Substitutions in a nanobody directed at an Acidobacteriota carrier domain

Target, a carrier domain-containing protein from an Acidobacteriota bacterium (possibly one domain of the full protein): MSSIEMVEDIKRLIIELKPEVAGKVNDEARLQSEIGLTSVEIIDLVIAAEDEFEIEIPDDDTGELMDATVLDLALRVKSLISV

Starting nanobody (VHH): QVQLQESGGGLVQAGGSLRLSCAASERKRSINVMGWFRQGPGKEREFAAAITWRIGITYYADSVKGRFTISRDNDKNTVYLQMNSLKPDDTAVYYCAAGRYAADDLYSKPGNYDYWGQGTQVTVSS

Here is the predicted structure of the unmutated complex.
């Protein structure tokens, strides 16, 4: 799975969770400070990604991901998908 | 399969306190919200309190704010509901529940929760 494909999947998950932020979602947008997701919404996003890609995102990473970019999240998710 | 076991219910006089516990049989990563619901005589089940597992955000129904405190112990897979200043209107069966999502008021909706305990009776005498 390419990084481009993963970024598009993450964008889709964000928009499914909070359709009203669709216009703010781009690769370099920060989840909290730019897109405006709350901490609870970001945790729900993490859980949705874990379920979709059958991965476990470490709790330590969750803190780092709170105001990460969409791209940062996508790359972390991709790194956890082992072959 | 996650099993939830409530404890700590009982009979208490108005103004008294009780502490409810809800132990989960295992830690499941998809569970991120634990909630307490209650059903009084002749009433529908209503939201009382919830806590998110990963970051500890708490929510309360207006009717219990300032009197009830929800907390968690990650090591024991257990949530607690400290109930102070109890009133006869708090008389209900209290149910522990566990679910996946908390955003967009999902924490308050019974349909969001996949696992339910058997319930514990709390009776507040006047």
């Amino acid at each position: 799975m390419s990084s481009i494909e993963m970024v598009e999947d993450i964008k889709r998950l964000i928009i499914e969770l909070k359709p009203e932020v669709a216009g703010k979602v781009n690769d370099e947008a920060r989840l909290q400070s730019e897109i405006g997701l709350t901490s609870v919404e970001i945790i729900d996003l993490v859980i949705a990604a874990e379920d979709e890609f059958e991965i476990e995102i470490p709790d330590d990473d969750t803190g780092e991901l709170m105001d990460a970019t969409v791209l940062d999240l996508a790359l972390r998710v991709k790194s956890l998908i082992s072959v | 399969q996650v099993q939830l076991q409530e404890s700590g219910g009982g009979l208490v006089q108005a103004g008294g306190s009780l502490r409810l516990s809800c132990a989960a049989s295992e830690r499941k990563r998809s569970i991120n919200v634990m909630g307490w619901f209650r059903q009084g005589p002749g009433k529908e089940r209503e939201f009382a309190a919830a806590i998110t597992w990963r970051i500890g955000i708490t929510y309360y129904a207006d009717s219990v704010k300032g009197r009830f405190t929800i907390s968690r112990d990650n090591d024991k897979n257990t949530v607690y509901l400290q109930m102070n200043s109890l009133k006869p209107d708090d008389t209900a069966v209290y149910y522990c529940a566990a679910g996946r999502y908390a955003a967009d008021d999902l924490y308050s909706k019974p349909g969001n929760y996949d696992y339910w305990g058997q319930g514990t009776q709390v009776t507040v005498s006047s």

The site is a largely helical surface of the target, where Val40, Ile43 and Ile47 lie among the acidic Glu41, Asp44, Glu50 and Asp51, with Glu56 and Asp59 nearby. All three CDR loops of the binder reach it. Residues are numbered sequentially along each chain, not by an antibody scheme.

All structures and effects on binding here are computed, and none has been checked by experiment. Each candidate is built from, and compared with, the reference, meaning the best design so far. Substitutions are always in the binder.

Candidate 1. Thr52Met changes a CDR2 residue that has no lasting contact with the target. The substitution is predicted to be damaging, and the complex no longer settles into a reliable arrangement. The contacts do not explain this; possibly the longer methionine disturbs the loop. The starting design remains the reference.

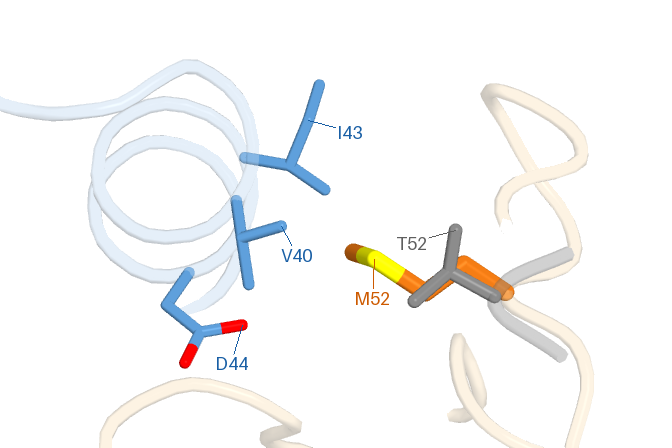
Thr52Met near target Val40, Ile43 and Asp44, with the old side chain in gray, the new one in orange and target residues in blue. Here and below, any dashes link polar atoms that lie close in one sampled model; some don't hold up in repeat predictions, and the text doesn't count them.

Candidate 2. Arg29Tyr + Arg100Asp + Ala102Val alters CDR1 and CDR3. Arg29 forms salt bridges with target Glu50 and Asp59, rests against Glu56 and hydrogen-bonds to the backbone of target Ile57. Arg100 pairs with target Asp51 and touches Ile47, while the Ala102 backbone hydrogen-bonds to target Asp44. The modelled interaction gets much weaker, with no dependable placement. Trading two positive charges for a neutral ring and an acid probably suits this acidic surface poorly, though no single substitution can be blamed.

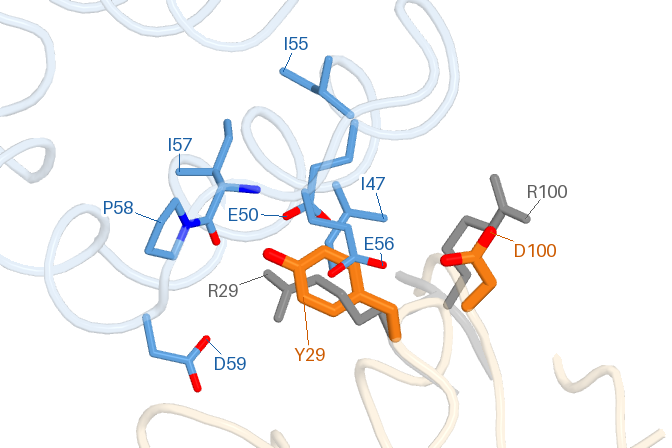
Arg29Tyr and Arg100Asp, overlaid on the reference pose, with target Ile47, Glu50, Glu56 and Asp59.

Candidate 3. Ile57Val + Tyr101Asp + Ala103Ser spans CDR2 and CDR3. Binder Ile57 lies against target Val40, and Tyr101 against target Asp44 and Ile47. Ala103 touches target Val40 and Glu41 and hydrogen-bonds through its backbone to Asp44. The set is predicted to be severely damaging, and the binder's position becomes uncertain. An aspartate facing target Asp44 could be repelled, but the three effects cannot be separated.

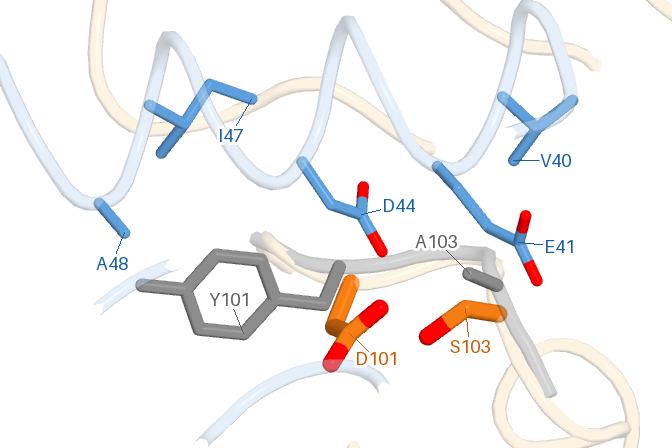
Ala103Ser and Tyr101Asp, overlaid on the reference pose, with target Val40, Glu41, Asp44 and Ile47.

Candidate 4. Arg29Ser changes only the CDR1 arginine that bridges target Glu50 and Asp59. The modelled interaction gets weaker, and no trustworthy pose emerges. Serine is short and uncharged, so it presumably can neither reach nor balance those acids.

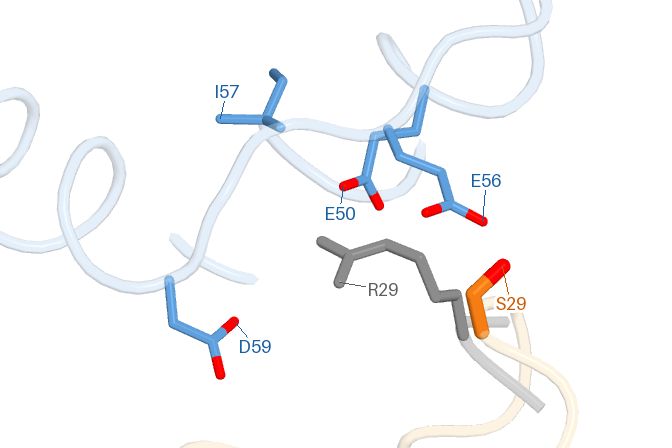
Arg29Ser with target Glu50, Glu56, Ile57 and Asp59.

Candidate 5. Arg54Trp replaces a CDR2 arginine that lies across target Ile43 and Ile47 and forms a salt bridge with Glu50. It is predicted to be strongly damaging, leaving the docking unresolved. Tryptophan offers nonpolar surface for the isoleucines, but its rigid, neutral ring probably cannot stand in for a flexible chain with a charged tip.

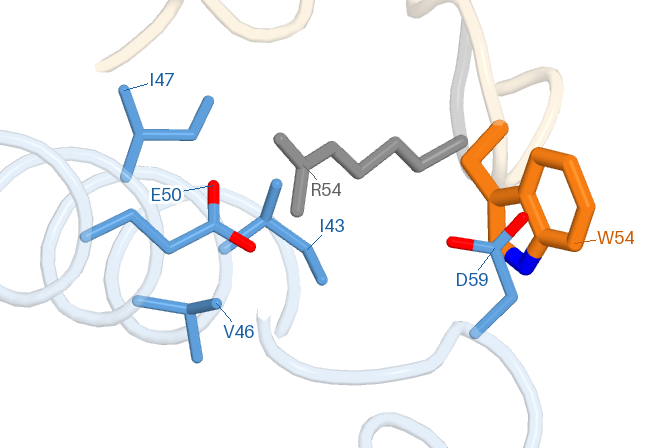
Arg54Trp, overlaid on the reference pose, with target Ile43, Ile47 and Glu50.

Candidate 6. Asn32Ile + Tyr59Ser + Tyr101Phe touches all three loops. Asn32 in CDR1 rests on target Ile47, Tyr59 in CDR2 just brushes target Val40, and Tyr101 covers target Asp44 and Ile47. Together they make the modelled interaction far weaker, and new contacts cannot be assigned reliably. Each changes a side chain's polarity or size, and which one matters is unclear. The reference is unchanged.

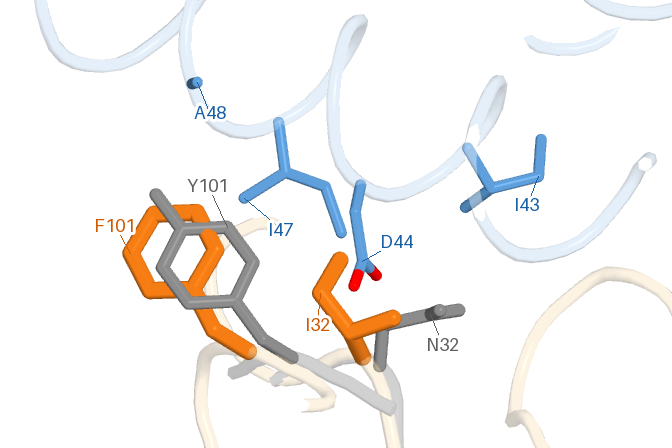
Asn32Ile and Tyr101Phe with target Ile43, Asp44, Ile47 and Ala48.

Candidate 7. Arg29Tyr now appears alone, at the position that engages target Glu50, Glu56, Ile57 and Asp59. The prediction is that it is damaging, though less so than candidate 2. The binding arrangement is again uncertain. Since a large neutral residue fares poorly as well as a small one, the missing charge is a likelier cause than size.

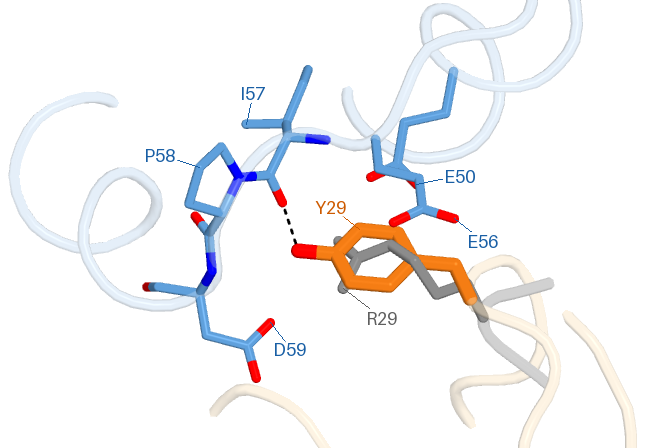
Arg29Tyr with target Glu50, Glu56, Ile57 and Asp59.

Candidate 8. Tyr101His changes the CDR3 ring that sits against target Asp44 and Ile47. The modelled interaction weakens sharply, and the binder finds no convincing placement. Histidine is smaller and has a more polar ring, so it may cover target Ile47 less well.

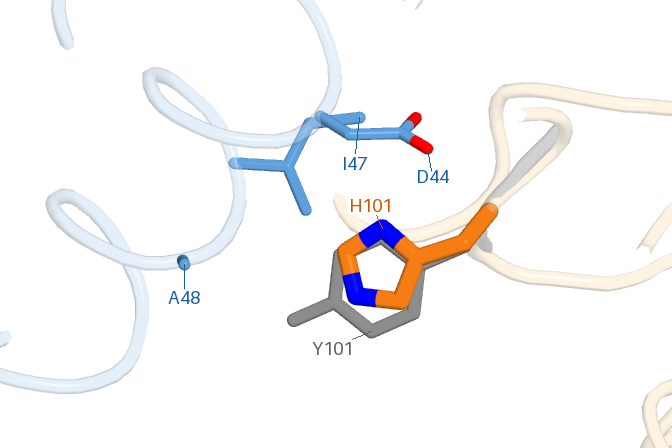
Tyr101His with target Asp44, Ile47 and Ala48.

Candidate 9. Ile55Ser alters a CDR2 residue that leans on target Ser39 and Ile43. It is predicted to be tolerated, with about the same result as the reference. Ser55 makes no persistent contact, and binder Ile57 also loses touch with target Val40. This packing therefore appears to contribute little at this stage. With no gain, the substitution is not carried forward.

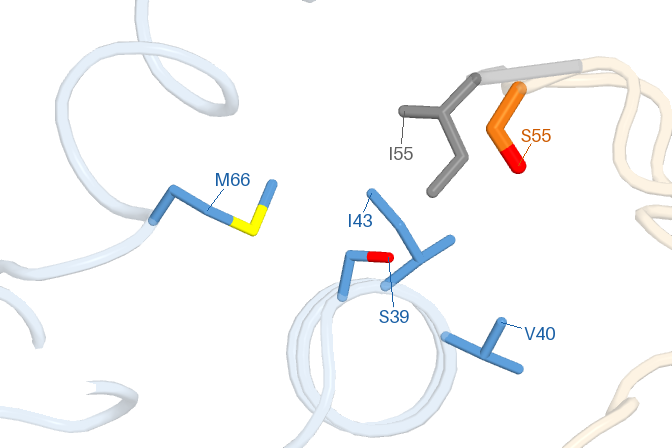
Ile55Ser with target Ser39, Val40 and Ile43.

Candidate 10. Arg29Glu reverses the charge of the residue paired with target Glu50 and Asp59. The modelled interaction gets much weaker and lacks a well-defined pose. The loss exceeds that for serine or tyrosine, which fits repulsion from the target's acids adding to the loss of the salt bridges.

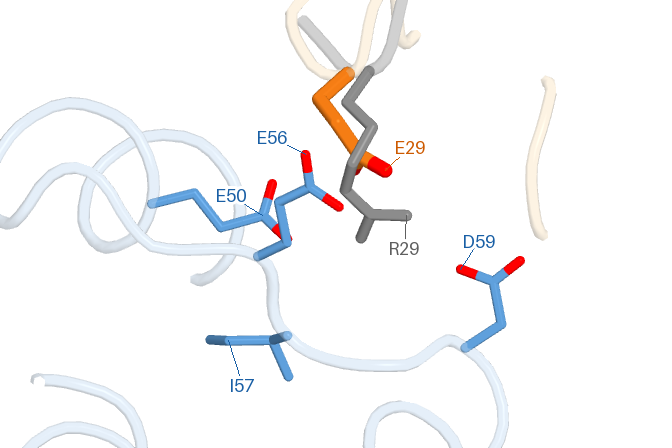
Arg29Glu, overlaid on the reference pose, with target Glu50, Glu56, Ile57 and Asp59.

Candidate 11. Arg54Tyr puts another aromatic residue where arginine meets target Ile43, Ile47 and Glu50. It is predicted to be damaging, although less severely than tryptophan. No reliable contacts can be read from the model. The hydroxyl might partly suit the polar surroundings, but it cannot form a salt bridge.

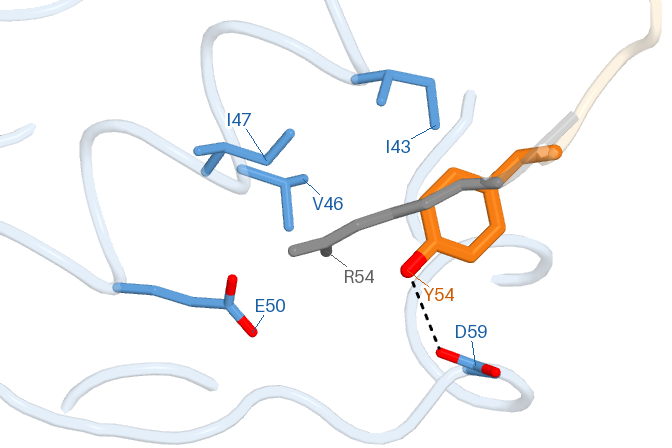
Arg54Tyr with target Ile43, Ile47 and Glu50.

Candidate 12. Arg54Gln + Tyr59Trp + Arg100Glu changes the binder's partners for target Glu50 and Asp51, along with the tyrosine that grazes target Val40. A much weaker interaction is modelled, without a settled orientation. Neutralizing one arginine and reversing the charge of another is a plausible cause, but the result says little about any one substitution.

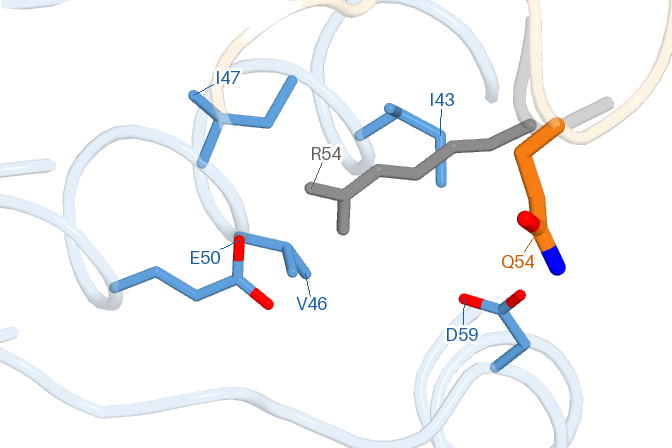
Arg54Gln, overlaid on the reference pose, with target Ile43, Ile47, Glu50 and Asp59.

Candidate 13. Arg54Ile places a branched hydrocarbon where arginine covers target Ile43 and Ile47 and reaches Glu50. The substitution is predicted to be highly damaging, and the pose becomes doubtful. Matching the target's isoleucines with another nonpolar group does not seem to compensate for the lost reach and charge.

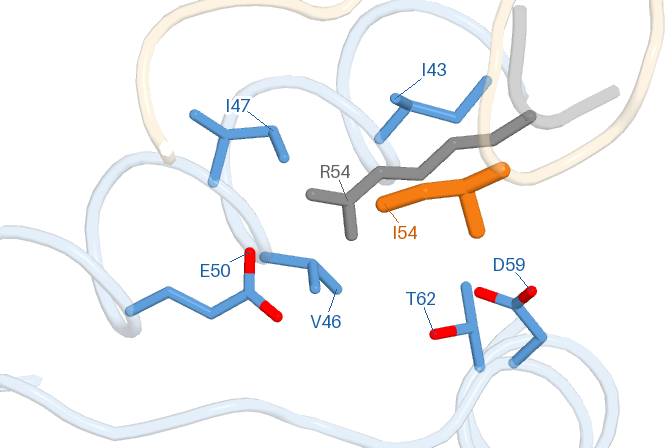
Arg54Ile with target Ile43, Val46, Ile47 and Glu50.

Candidate 14. Arg54Leu changes the same contact with target Ile43, Ile47 and Glu50, using a side chain that branches farther from the backbone. Here too the modelled interaction is far weaker, with no clear docking. The agreement between leucine and isoleucine suggests that branching is not the main problem, since neither offers target Glu50 a partner.

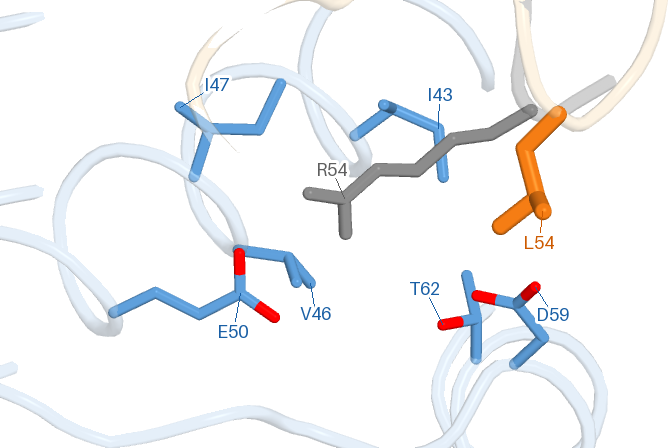
Arg54Leu, overlaid on the reference pose, with target Ile43, Val46, Ile47 and Glu50.

Candidate 15. Leu106Arg changes a CDR3 residue that makes no consistent contact with the target. It is predicted to be advantageous. Arg106 comes into light contact with target Leu17 and Asp44. So faint a contact hardly explains the gain, which may reflect a longer-range attraction between the added positive charge and the acidic surface. This candidate becomes the reference.

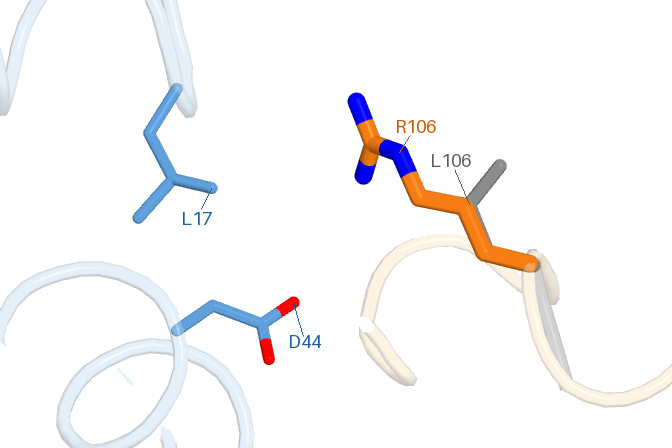
Leu106Arg with target Leu17 and Asp44.

Candidate 16. Arg29Ser returns, now with Arg106 present. In this reference, Arg29 lies against target Glu50 and Glu56, bridges Glu50 and Asp59, and hydrogen-bonds to the backbone of target Ile57. The modelled interaction gets weaker. Ser29 keeps only the contact with target Glu56. Binder Arg27 and Arg54 both pick up salt bridges to target Asp59, but Arg54 leaves target Ile43 and Ile47. Neighboring arginines can apparently take over an acid without restoring the whole interface, and Arg29 stays.

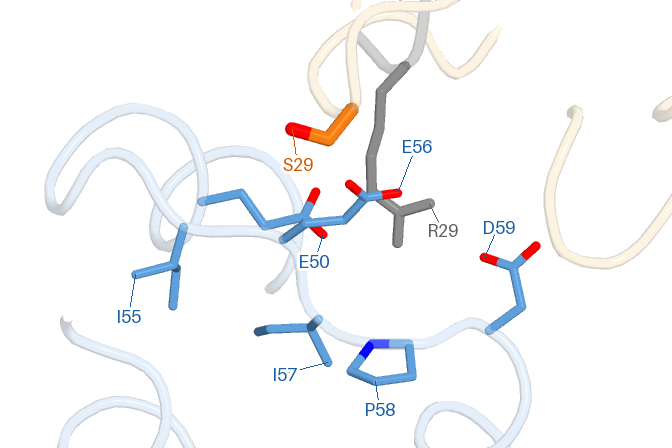
Arg29Ser with target Glu50, Glu56, Ile57 and Asp59.

Candidate 17. Tyr59Trp, by itself, enlarges the CDR2 ring that only skims target Val40. The modelled interaction gets stronger. Trp59 packs against that valine, probably because its broader ring closes a gap that tyrosine leaves. The loss in candidate 12 thus more likely came from the arginine substitutions, although the background also differs. Trp59 joins Arg106 in the reference.

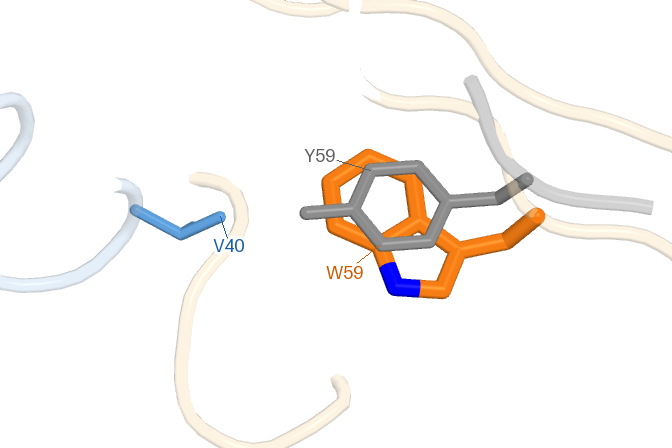
Tyr59Trp with target Val40.

Candidate 18. Ile57Val + Tyr101Phe + Ala103Ser makes three conservative changes. In the current reference, binder Ile57 touches target Val40, and Tyr101 touches target Asp44 and Ile47. Ala103 meets target Glu41 and hydrogen-bonds to Asp44 through its backbone. The combination is predicted to be advantageous. Val57 stays on target Val40, and Phe101 extends the ring's contacts to target Ala48. Ser103 touches target Val40 and Glu41 and adds a side-chain hydrogen bond to Asp44 alongside the backbone one. Binder Ile55 also gains target Val40, while Arg100 loses its packing on target Ile47. The extra hydrogen bond and a less polar ring could both help, but none of the three is isolated. All three appeared in the weaker candidates 3 or 6, so those results did not rule them out individually. This set is carried forward.

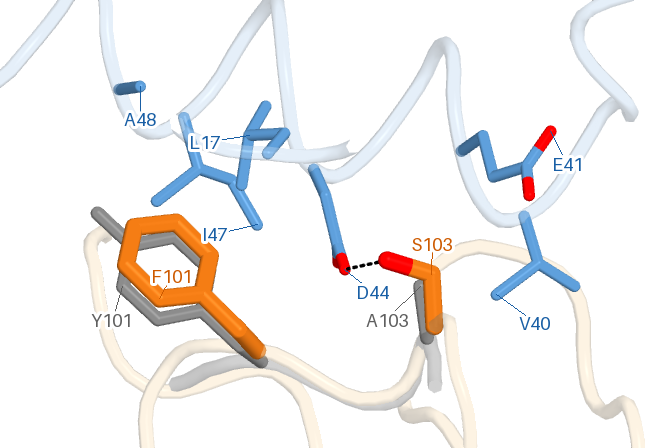
Ala103Ser and Tyr101Phe with target Val40, Glu41, Asp44, Ile47 and Ala48.

Candidate 19. Arg54Lys keeps a positive charge at the position that covers target Ile43 and Ile47 and pairs with Glu50. It is predicted to be damaging. Lys54 still touches target Ile47, but it loses Ile43 and forms its salt bridge with Asp59 in place of Glu50. Charge alone thus seems insufficient, and arginine's length and broad, flat tip may let it serve both the isoleucines and Glu50. Arg54 is retained.

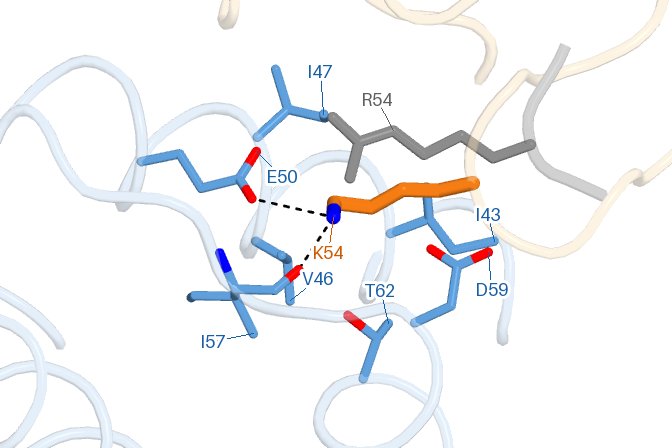
Arg54Lys with target Ile43, Ile47, Glu50 and Asp59.

The best design overall is candidate 18, which differs from the start by Ile57Val + Tyr59Trp + Tyr101Phe + Ala103Ser + Leu106Arg. Its modelled interaction is far stronger than that of the starting nanobody, and its interface is confidently predicted. In this model, Arg106 hydrogen-bonds to the backbone of target Leu17.

Final sequence: QVQLQESGGGLVQAGGSLRLSCAASERKRSINVMGWFRQGPGKEREFAAAITWRIGVTWYADSVKGRFTISRDNDKNTVYLQMNSLKPDDTAVYYCAAGRFASDDRYSKPGNYDYWGQGTQVTVSS

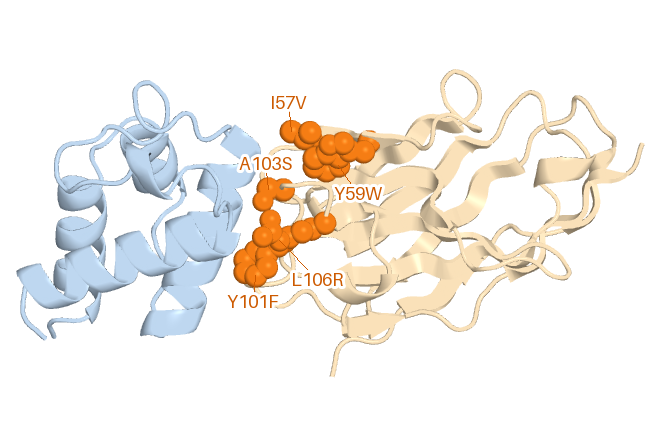
The whole final complex, with the target in pale blue, the binder in pale orange and side chains that differ from the start as orange spheres.

Against this target, the predictions favor a binder that meets the acids with arginines and covers the nonpolar residues between them. The clearest preferences are binder Arg29, for target Glu50 and Asp59, and binder Arg54, for target Ile43, Ile47 and Glu50. Arg100 pairs with target Asp51, although it was replaced only in combinations. A further arginine at binder position 106 is favored over leucine.

For packing, the predictions favor tryptophan at binder position 59, against target Val40, and a six-membered aromatic ring at position 101, over target Asp44 and Ile47. The backbones of binder residues 102 and 103 hydrogen-bond to target Asp44. Val57, Phe101 and Ser103 are supported as a set, while position 55 accepted serine in the starting design.

The predictions argue against neutral residues at binder positions 29 and 54, lysine at 54, histidine at 101 and methionine at 52. Acidic side chains facing this surface are also best avoided, since every candidate that introduced one was modelled to bind much more weakly.